The target is a PRC-barrel domain-containing protein from Clostridium, and the sequence used here may represent just one domain of it.

Target sequence: MNTFIKFGNTKHIKLVEMDDFMYRSKDFLLMEVLNIQGKRMGFINDILINFNRGYIEGFGVCCSNLLNKNMSILKEDIISFNDNMIVKKSVKEEKLRFFKLKGMEVIDRYGDNMGIVEDIIFDDNSFEIYGLILSRGLINNFINGKKVLLIRQLLLGDRDILYYGDESKIKFKTMPHHITGINK

The starting design is a 63-residue minibinder: MIKRYKKLISFYEEMIAKLEAKGDDMSKDDKRQLKLAKKGLKEARKSLKKLEEEDAAASGSSN

The predicted pose of the binder on its target:
């Protein structure tokens, strides 16, 4: 990827580059997990997050063995990933799971519903969380795209999420023009 | 709408209660969130009161 922004309009390039260098939960779900000996450990079934600090802690793994059905892969234990994820070990540590947030209503500081959490978007290198992708309804999603709310402008409650930023910080992602992984 | 502000106030009240229950265990991020939640609660209560006054005035003038 050539990133010579010196030659063009940076606003357009900036949006494309963010999409190209970001992961979503769907990029990892159902990915097979192997240990360093190549033995199958299970598959990724969730994303583990630190909401307050805004980063991915690791992944939830659905293991096939009866005693350790739900395990965690911490980021520091990931060796590599492509079609499969190769890890040093898994642990029983419990972390906040993204699927607990999926489907939560998001309200703004005026009490208006902004949509429902659909996905999470994070940096492909640092695993820092950029924000949450919202769904608001069929027509609005189609016409305006999906809202992307910056993680640092969000407060996590027990049942809802609050966006306390202003409208100028809301980003939009157009679904028809930039959808990856939809082949499932 | 009045119902939406009541929901917002409840959100802030629950968050403040959980954060204050941590006491001395509050992290820097917890303290920042508490400050934001208290400010938001004050603003939401002010907005709700104003909206209720406007609604009462509209009902009276429609007689």

The site combines target strand residues, including Glu105, Ile107, Leu155, Leu156 and Leu162, with loop residues, including Asn52, Arg53, Arg109 to Asp112, Gly157 to Asp160 and Tyr164. Two binder helices face it. All structures and outcomes here come from computation, not measurement.

Each trial mutates the binder and compares it with the parent, the best design so far.

## Trial 1

What does Leu8Ile/Met15Arg/Arg32Met do to the starting design?

Result: The modelled interface deteriorates sharply. In the parent's first helix, Leu8 packs against target Arg109, Tyr110 and Gly111, and Met15 against Leu155; Arg32, in the second helix, grazes Tyr164. The variant cannot be placed reliably. A charge beside Leu155 may be costly, but no single mutation can be blamed.

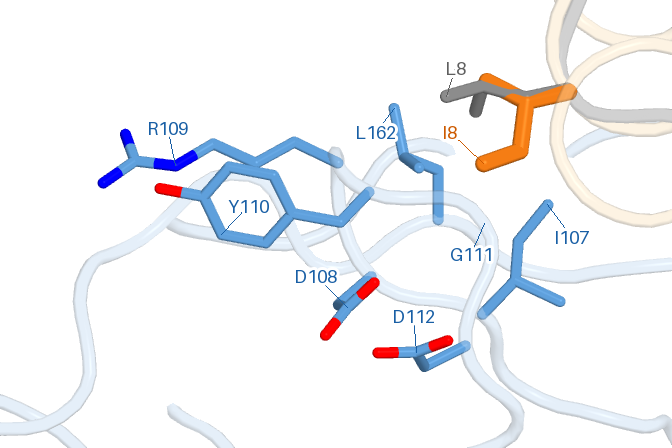
Leu8Ile overlaid on the parent's pose near target Arg109, Tyr110 and Gly111, with the old side chain gray, the new one orange and target residues blue. Here and below, any dashes link polar atoms that lie close in one sampled model; a bond that most other predictions lack is treated as absent in the text.

## Trial 2

How does Tyr12Arg fare in the first helix?

Result: It causes a large deterioration in the modelled interface. The parent's Tyr12 rests on target Leu162, whereas the variant's position is uncertain. A flexible, charged side chain probably covers that leucine less well than a ring.

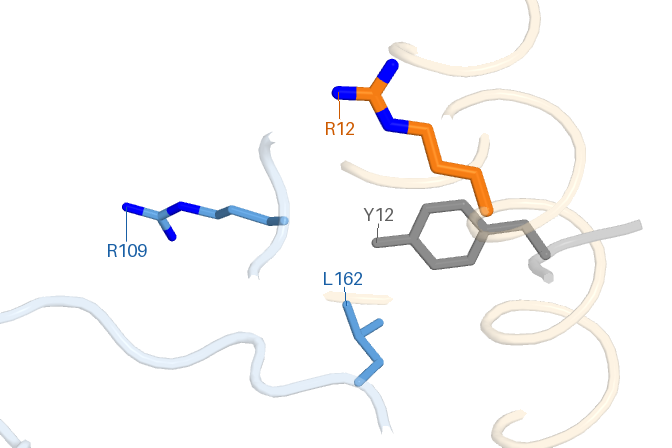
Tyr12Arg with target Arg109 and Leu162.

## Trial 3

What follows from adding a hydroxyl with Phe11Tyr?

Result: The modelled interface deteriorates greatly. Binder Phe11 nestles among target Leu155, Gly157, Asp160, Ile161 and Leu162, and with tyrosine no dependable pose emerges. The pocket seems closely fitted to phenylalanine, perhaps lacking room or a partner for the hydroxyl.

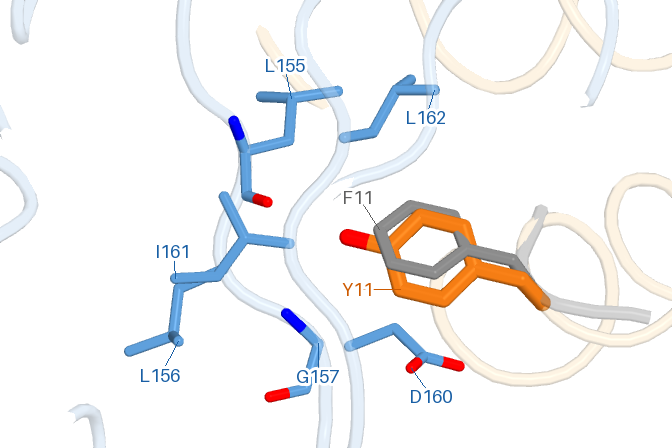
Phe11Tyr overlaid on the parent's pose, with target Leu155, Gly157, Asp160, Ile161 and Leu162.

## Trial 4

What is the effect of Tyr12Val?

Result: The modelled interface deteriorates severely. Tyrosine's contact with target Leu162 gives way to an unresolved arrangement. Valine is nonpolar but short, and less suited to helices. Together with the arginine result, this suggests that the ring's broad surface matters.

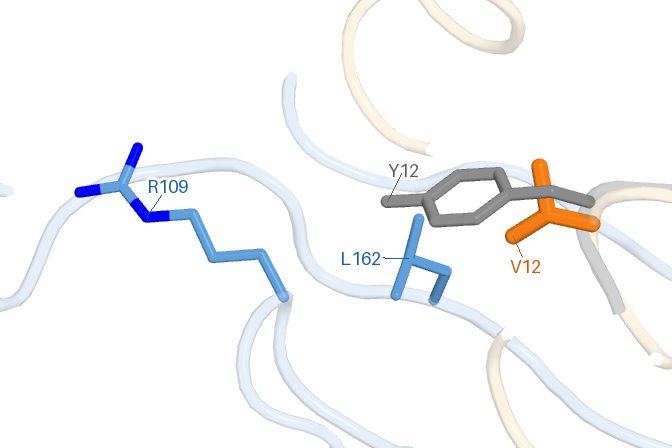
Tyr12Val overlaid on the parent's pose, with target Arg109 and Leu162.

## Trial 5

How does the second helix respond to Arg32Leu?

Result: The modelled interface deteriorates, and the binder's placement becomes doubtful. Arg32 only brushes target Tyr164, so lost contacts hardly explain this. The position may prefer a charged, water-friendly side chain.

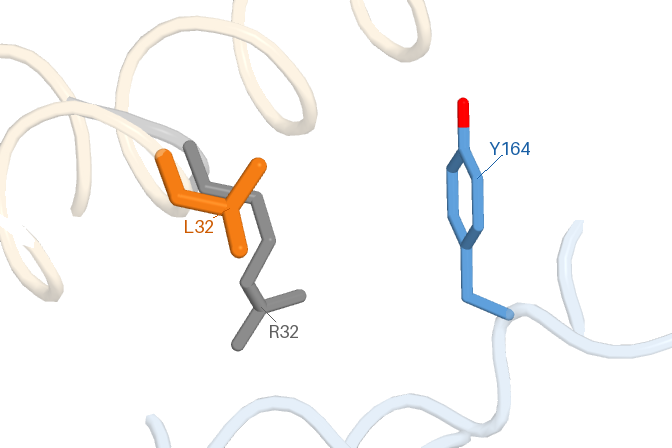
Arg32Leu beside target Tyr164.

## Trial 6

What happens with Arg32Lys?

Result: The modelled interface is essentially unchanged, and the parent stays. Lys32 has no lasting target contact in place of arginine's faint one with Tyr164. Elsewhere, binder Arg4 gains packing against Asp112, and binder Asp29 a salt bridge to Arg53, without net benefit. Since lysine is tolerated and leucine is not, charge or polarity may matter more here than contact.

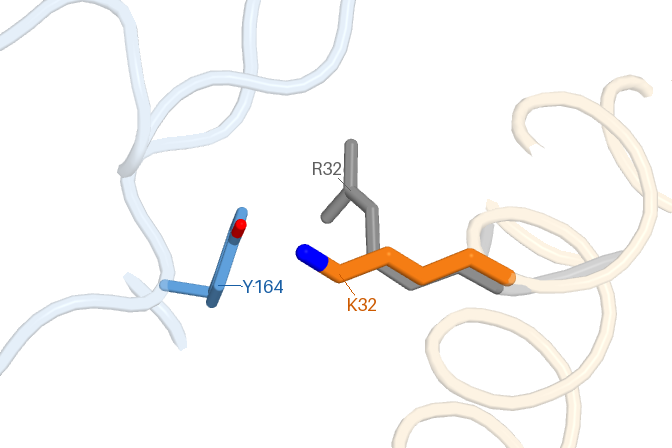
Arg32Lys beside target Tyr164.

## Trial 7

What comes of combining Tyr5Phe/Lys18Leu/Asp29Glu?

Result: Together they make the modelled interface deteriorate. In the parent, Tyr5 packs on target Tyr110, Lys18 lies against Asp158 in a salt bridge, and Asp29 skims Asn52 and Arg53. The variant loses a hydroxyl and a positive charge and lengthens an acid, but its pose is too uncertain to show which matters.

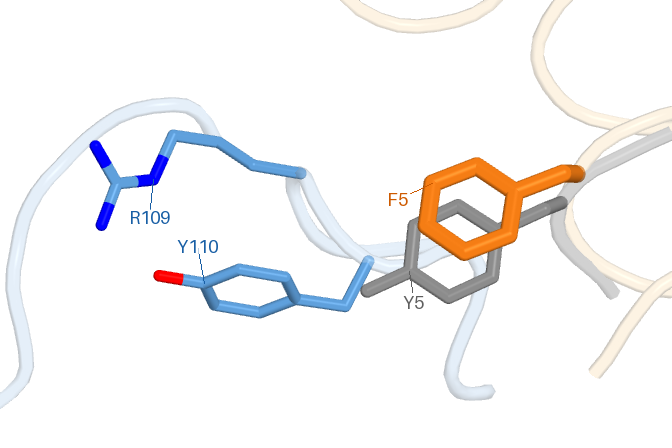
Tyr5Phe with target Arg109 and Tyr110.

## Trial 8

Where does Phe11Val leave the design?

Result: The modelled interface deteriorates, with no trustworthy placement for the variant. Valine probably cannot fill the space that the binder's ring occupies between target Leu155 and Leu162. With tyrosine also disfavored, both size and chemistry appear to count.

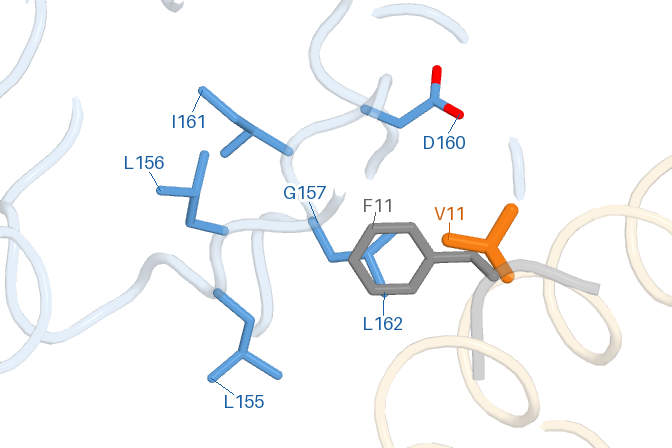
Phe11Val with target Leu155, Gly157, Asp160, Ile161 and Leu162.

## Trial 9

How does the first helix take Leu8Tyr/Phe11Arg/Tyr12Gln?

Result: There is a steep deterioration in the modelled interface, and the docking is unsettled. The original side chains cover the target's Arg109 to Gly111 loop and the patch around Leu155 and Leu162. Adding bulk, charge and polarity plausibly disrupts that packing, though the individual effects cannot be separated.

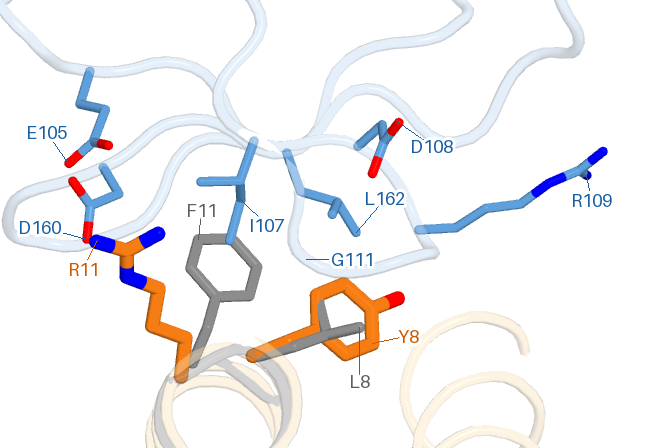
Leu8Tyr and Phe11Arg overlaid on the parent's pose, with target Glu105, Ile107, Arg109, Asp160 and Leu162.

## Trial 10

What does Leu8Phe do by itself?

Result: The modelled interface deteriorates markedly. Leucine fits against target Arg109, Tyr110 and Gly111, while phenylalanine yields no convincing pose. A rigid ring may crowd this loop. The combinations containing isoleucine or tyrosine here are consistent with a need for leucine's shape, without proving it.

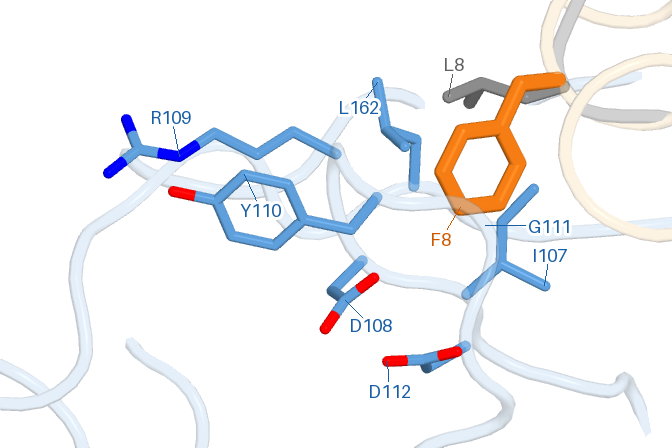
Leu8Phe overlaid on the parent's pose, with target Ile107 to Asp112 and Leu162.

## Trial 11

What happens when Arg4Glu reverses a charge?

Result: The modelled interface deteriorates. Near the start of the first helix, Arg4 packs on target Gly111 and forms a salt bridge with Asp112. The variant's pose is unclear, but glutamate would bring a negative charge toward that aspartate, making repulsion a likely cause.

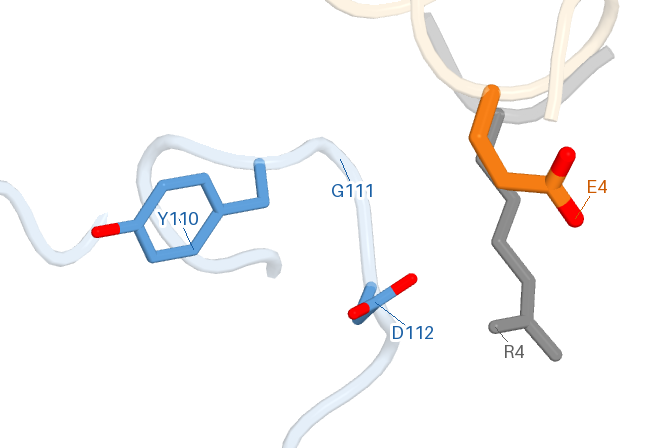
Arg4Glu with target Tyr110, Gly111 and Asp112.

## Trial 12

How does Arg4Tyr compare with the parent?

Result: The modelled interface deteriorates by a wide margin, and the binder finds no well-defined position. Tyrosine cannot pair with target Asp112 as arginine does. However, it fares worse against the parent than even the charge reversal, so a stiff ring crowding the loop may be the larger problem.

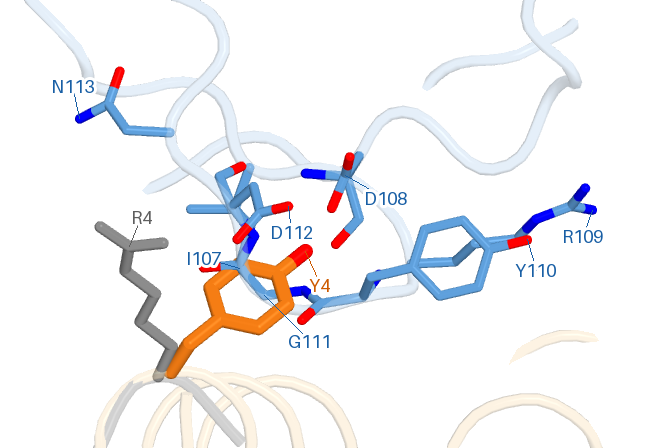
Arg4Tyr overlaid on the parent's pose, with target Ile107 to Asn113.

## Trial 13

What is the outcome of Leu36Phe in the second helix?

Result: The modelled interface deteriorates. Binder Leu36 packs against target Tyr164, but the variant cannot be positioned with any assurance. Although aromatic rings often pack well together, this spot may lack the room.

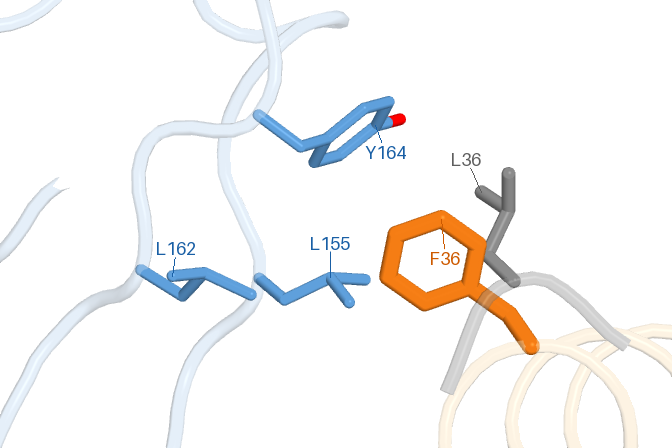
Leu36Phe with target Leu155, Leu162 and Tyr164.

## Trial 14

What does Met15Phe bring to the first helix?

Result: The modelled interface improves greatly, and this variant becomes the parent. Methionine packs only on target Leu155, whereas phenylalanine keeps that contact and also reaches Leu156. A broad, rigid ring probably covers this nonpolar strand surface more fully.

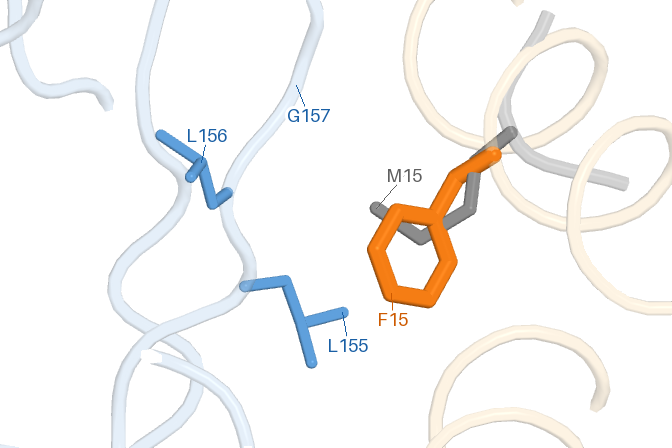
Met15Phe with target Leu155, Leu156 and Gly157.

## Trial 15

With Phe15 in place, how does Leu36Ile fare?

Result: The modelled interface improves, so Ile36 is carried forward. Both side chains pack on target Tyr164, and the contacts alone do not explain the gain. Isoleucine branches closer to the backbone and may fit more snugly without adding phenylalanine's bulk.

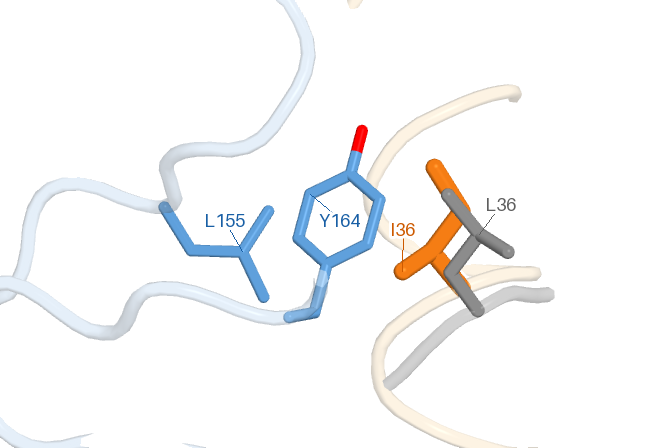
Leu36Ile with target Leu155 and Tyr164.

## Trial 16

What follows from Arg4Gly/Asp30Glu/Gln33Asn?

Result: The modelled interface improves, and all three mutations enter the parent. Gly4 gives up arginine's packing and salt bridge, only skimming target Tyr110 to Asp112. In the second helix, Glu30 grazes Asn52, to which Asp30 made a hydrogen bond. Asn33, like the glutamine it replaces, hydrogen-bonds to Asn52 and packs on Leu155. Binder Lys7 gains contact with Ile107.

No mutation can be credited alone, but the Asp112 salt bridge is dispensable in this combination. Glycine may be tolerated because it brings neither glutamate's charge nor tyrosine's bulk.

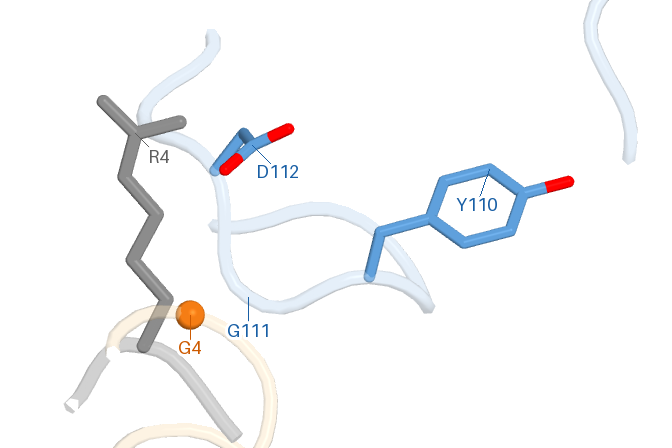
Arg4Gly with target Tyr110, Gly111 and Asp112.

## Trial 17

What is the effect of Asn33Phe?

Result: The modelled interface deteriorates, so Asn33 stays. Phenylalanine packs against target Asn52 and Leu155 but cannot make asparagine's hydrogen bond to Asn52. Glutamine also makes that bond, which suggests this position suits an amide better than a nonpolar ring.

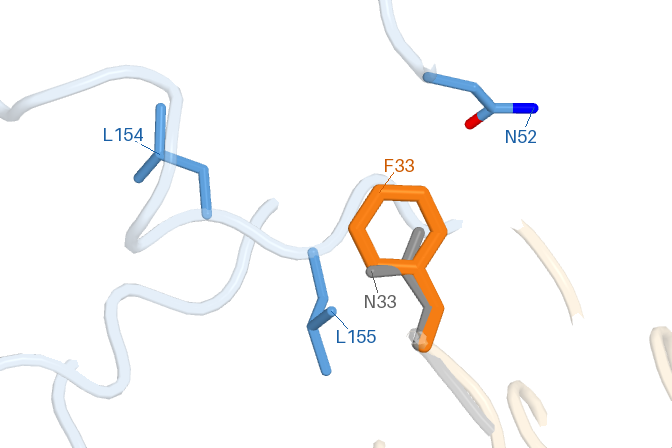
Asn33Phe with target Asn52, Leu154 and Leu155.

## Trial 18

How does the design respond to Lys18His?

Result: The modelled interface holds about level, and the parent is kept. Lysine packs against target Asp158 and forms a salt bridge with it, while histidine has no persistent target contact. That pairing seems to add little, perhaps because water competes for both charges.

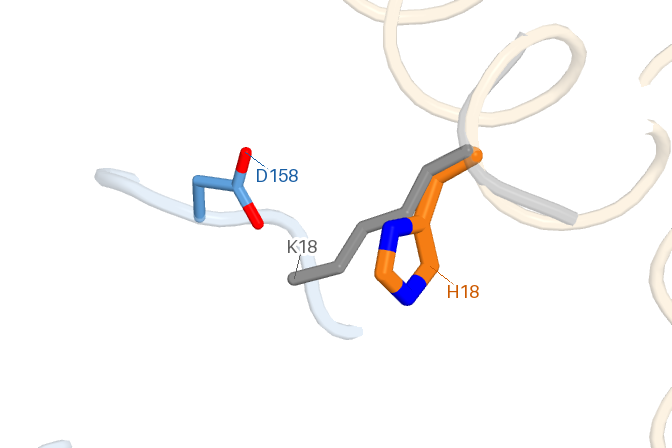
Lys18His beside target Asp158.

## What the predictions favor

The best design comes from trial 16 and carries Arg4Gly/Met15Phe/Asp30Glu/Gln33Asn/Leu36Ile. Its modelled interface is much improved over the start and is predicted with confidence.

Final sequence: MIKGYKKLISFYEEFIAKLEAKGDDMSKDEKRNLKIAKKGLKEARKSLKKLEEEDAAASGSSN

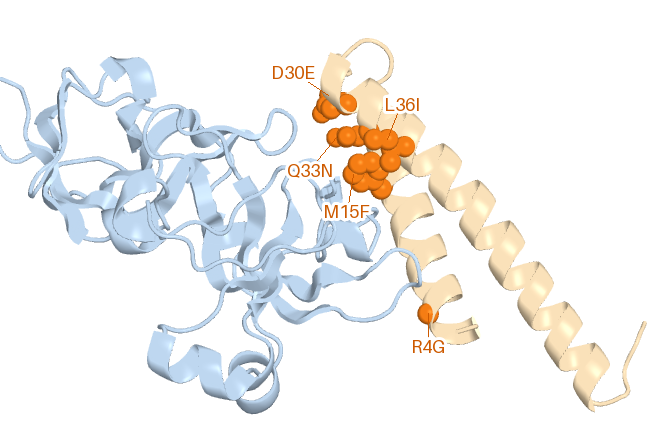
The final complex, with the target pale blue, the binder pale orange and side chains that differ from the start shown as orange spheres.

The predictions favor closely fitted, largely nonpolar packing from the binder's first helix. Leu8 meets target Arg109, Tyr110 and Leu162; Phe11 fills the pocket bordered by Ile107, Leu155 and Leu162; Tyr12 covers Leu162; and Phe15 spans Leu155 and Leu156. The second helix does best with a compact, branched Ile36 against Tyr164 and an amide at position 33 bonding to Asn52.

Around this core, binder Tyr5 packs on target Tyr110 and shares a backbone hydrogen bond with it, while binder Lys7 and Glu14 pair with Glu105 and Arg159, although none is tested alone. The salt bridges from binder positions 4 and 18 appear optional, and position 32 accepts arginine or lysine.

The predictions disfavor phenylalanine at binder positions 8, 33 and 36, tyrosine or valine at 11, arginine or valine at 12, glutamate or tyrosine at 4, and leucine at 32. An added ring is predicted to help at position 15, where it appears to have nonpolar target surface to cover and room to do so.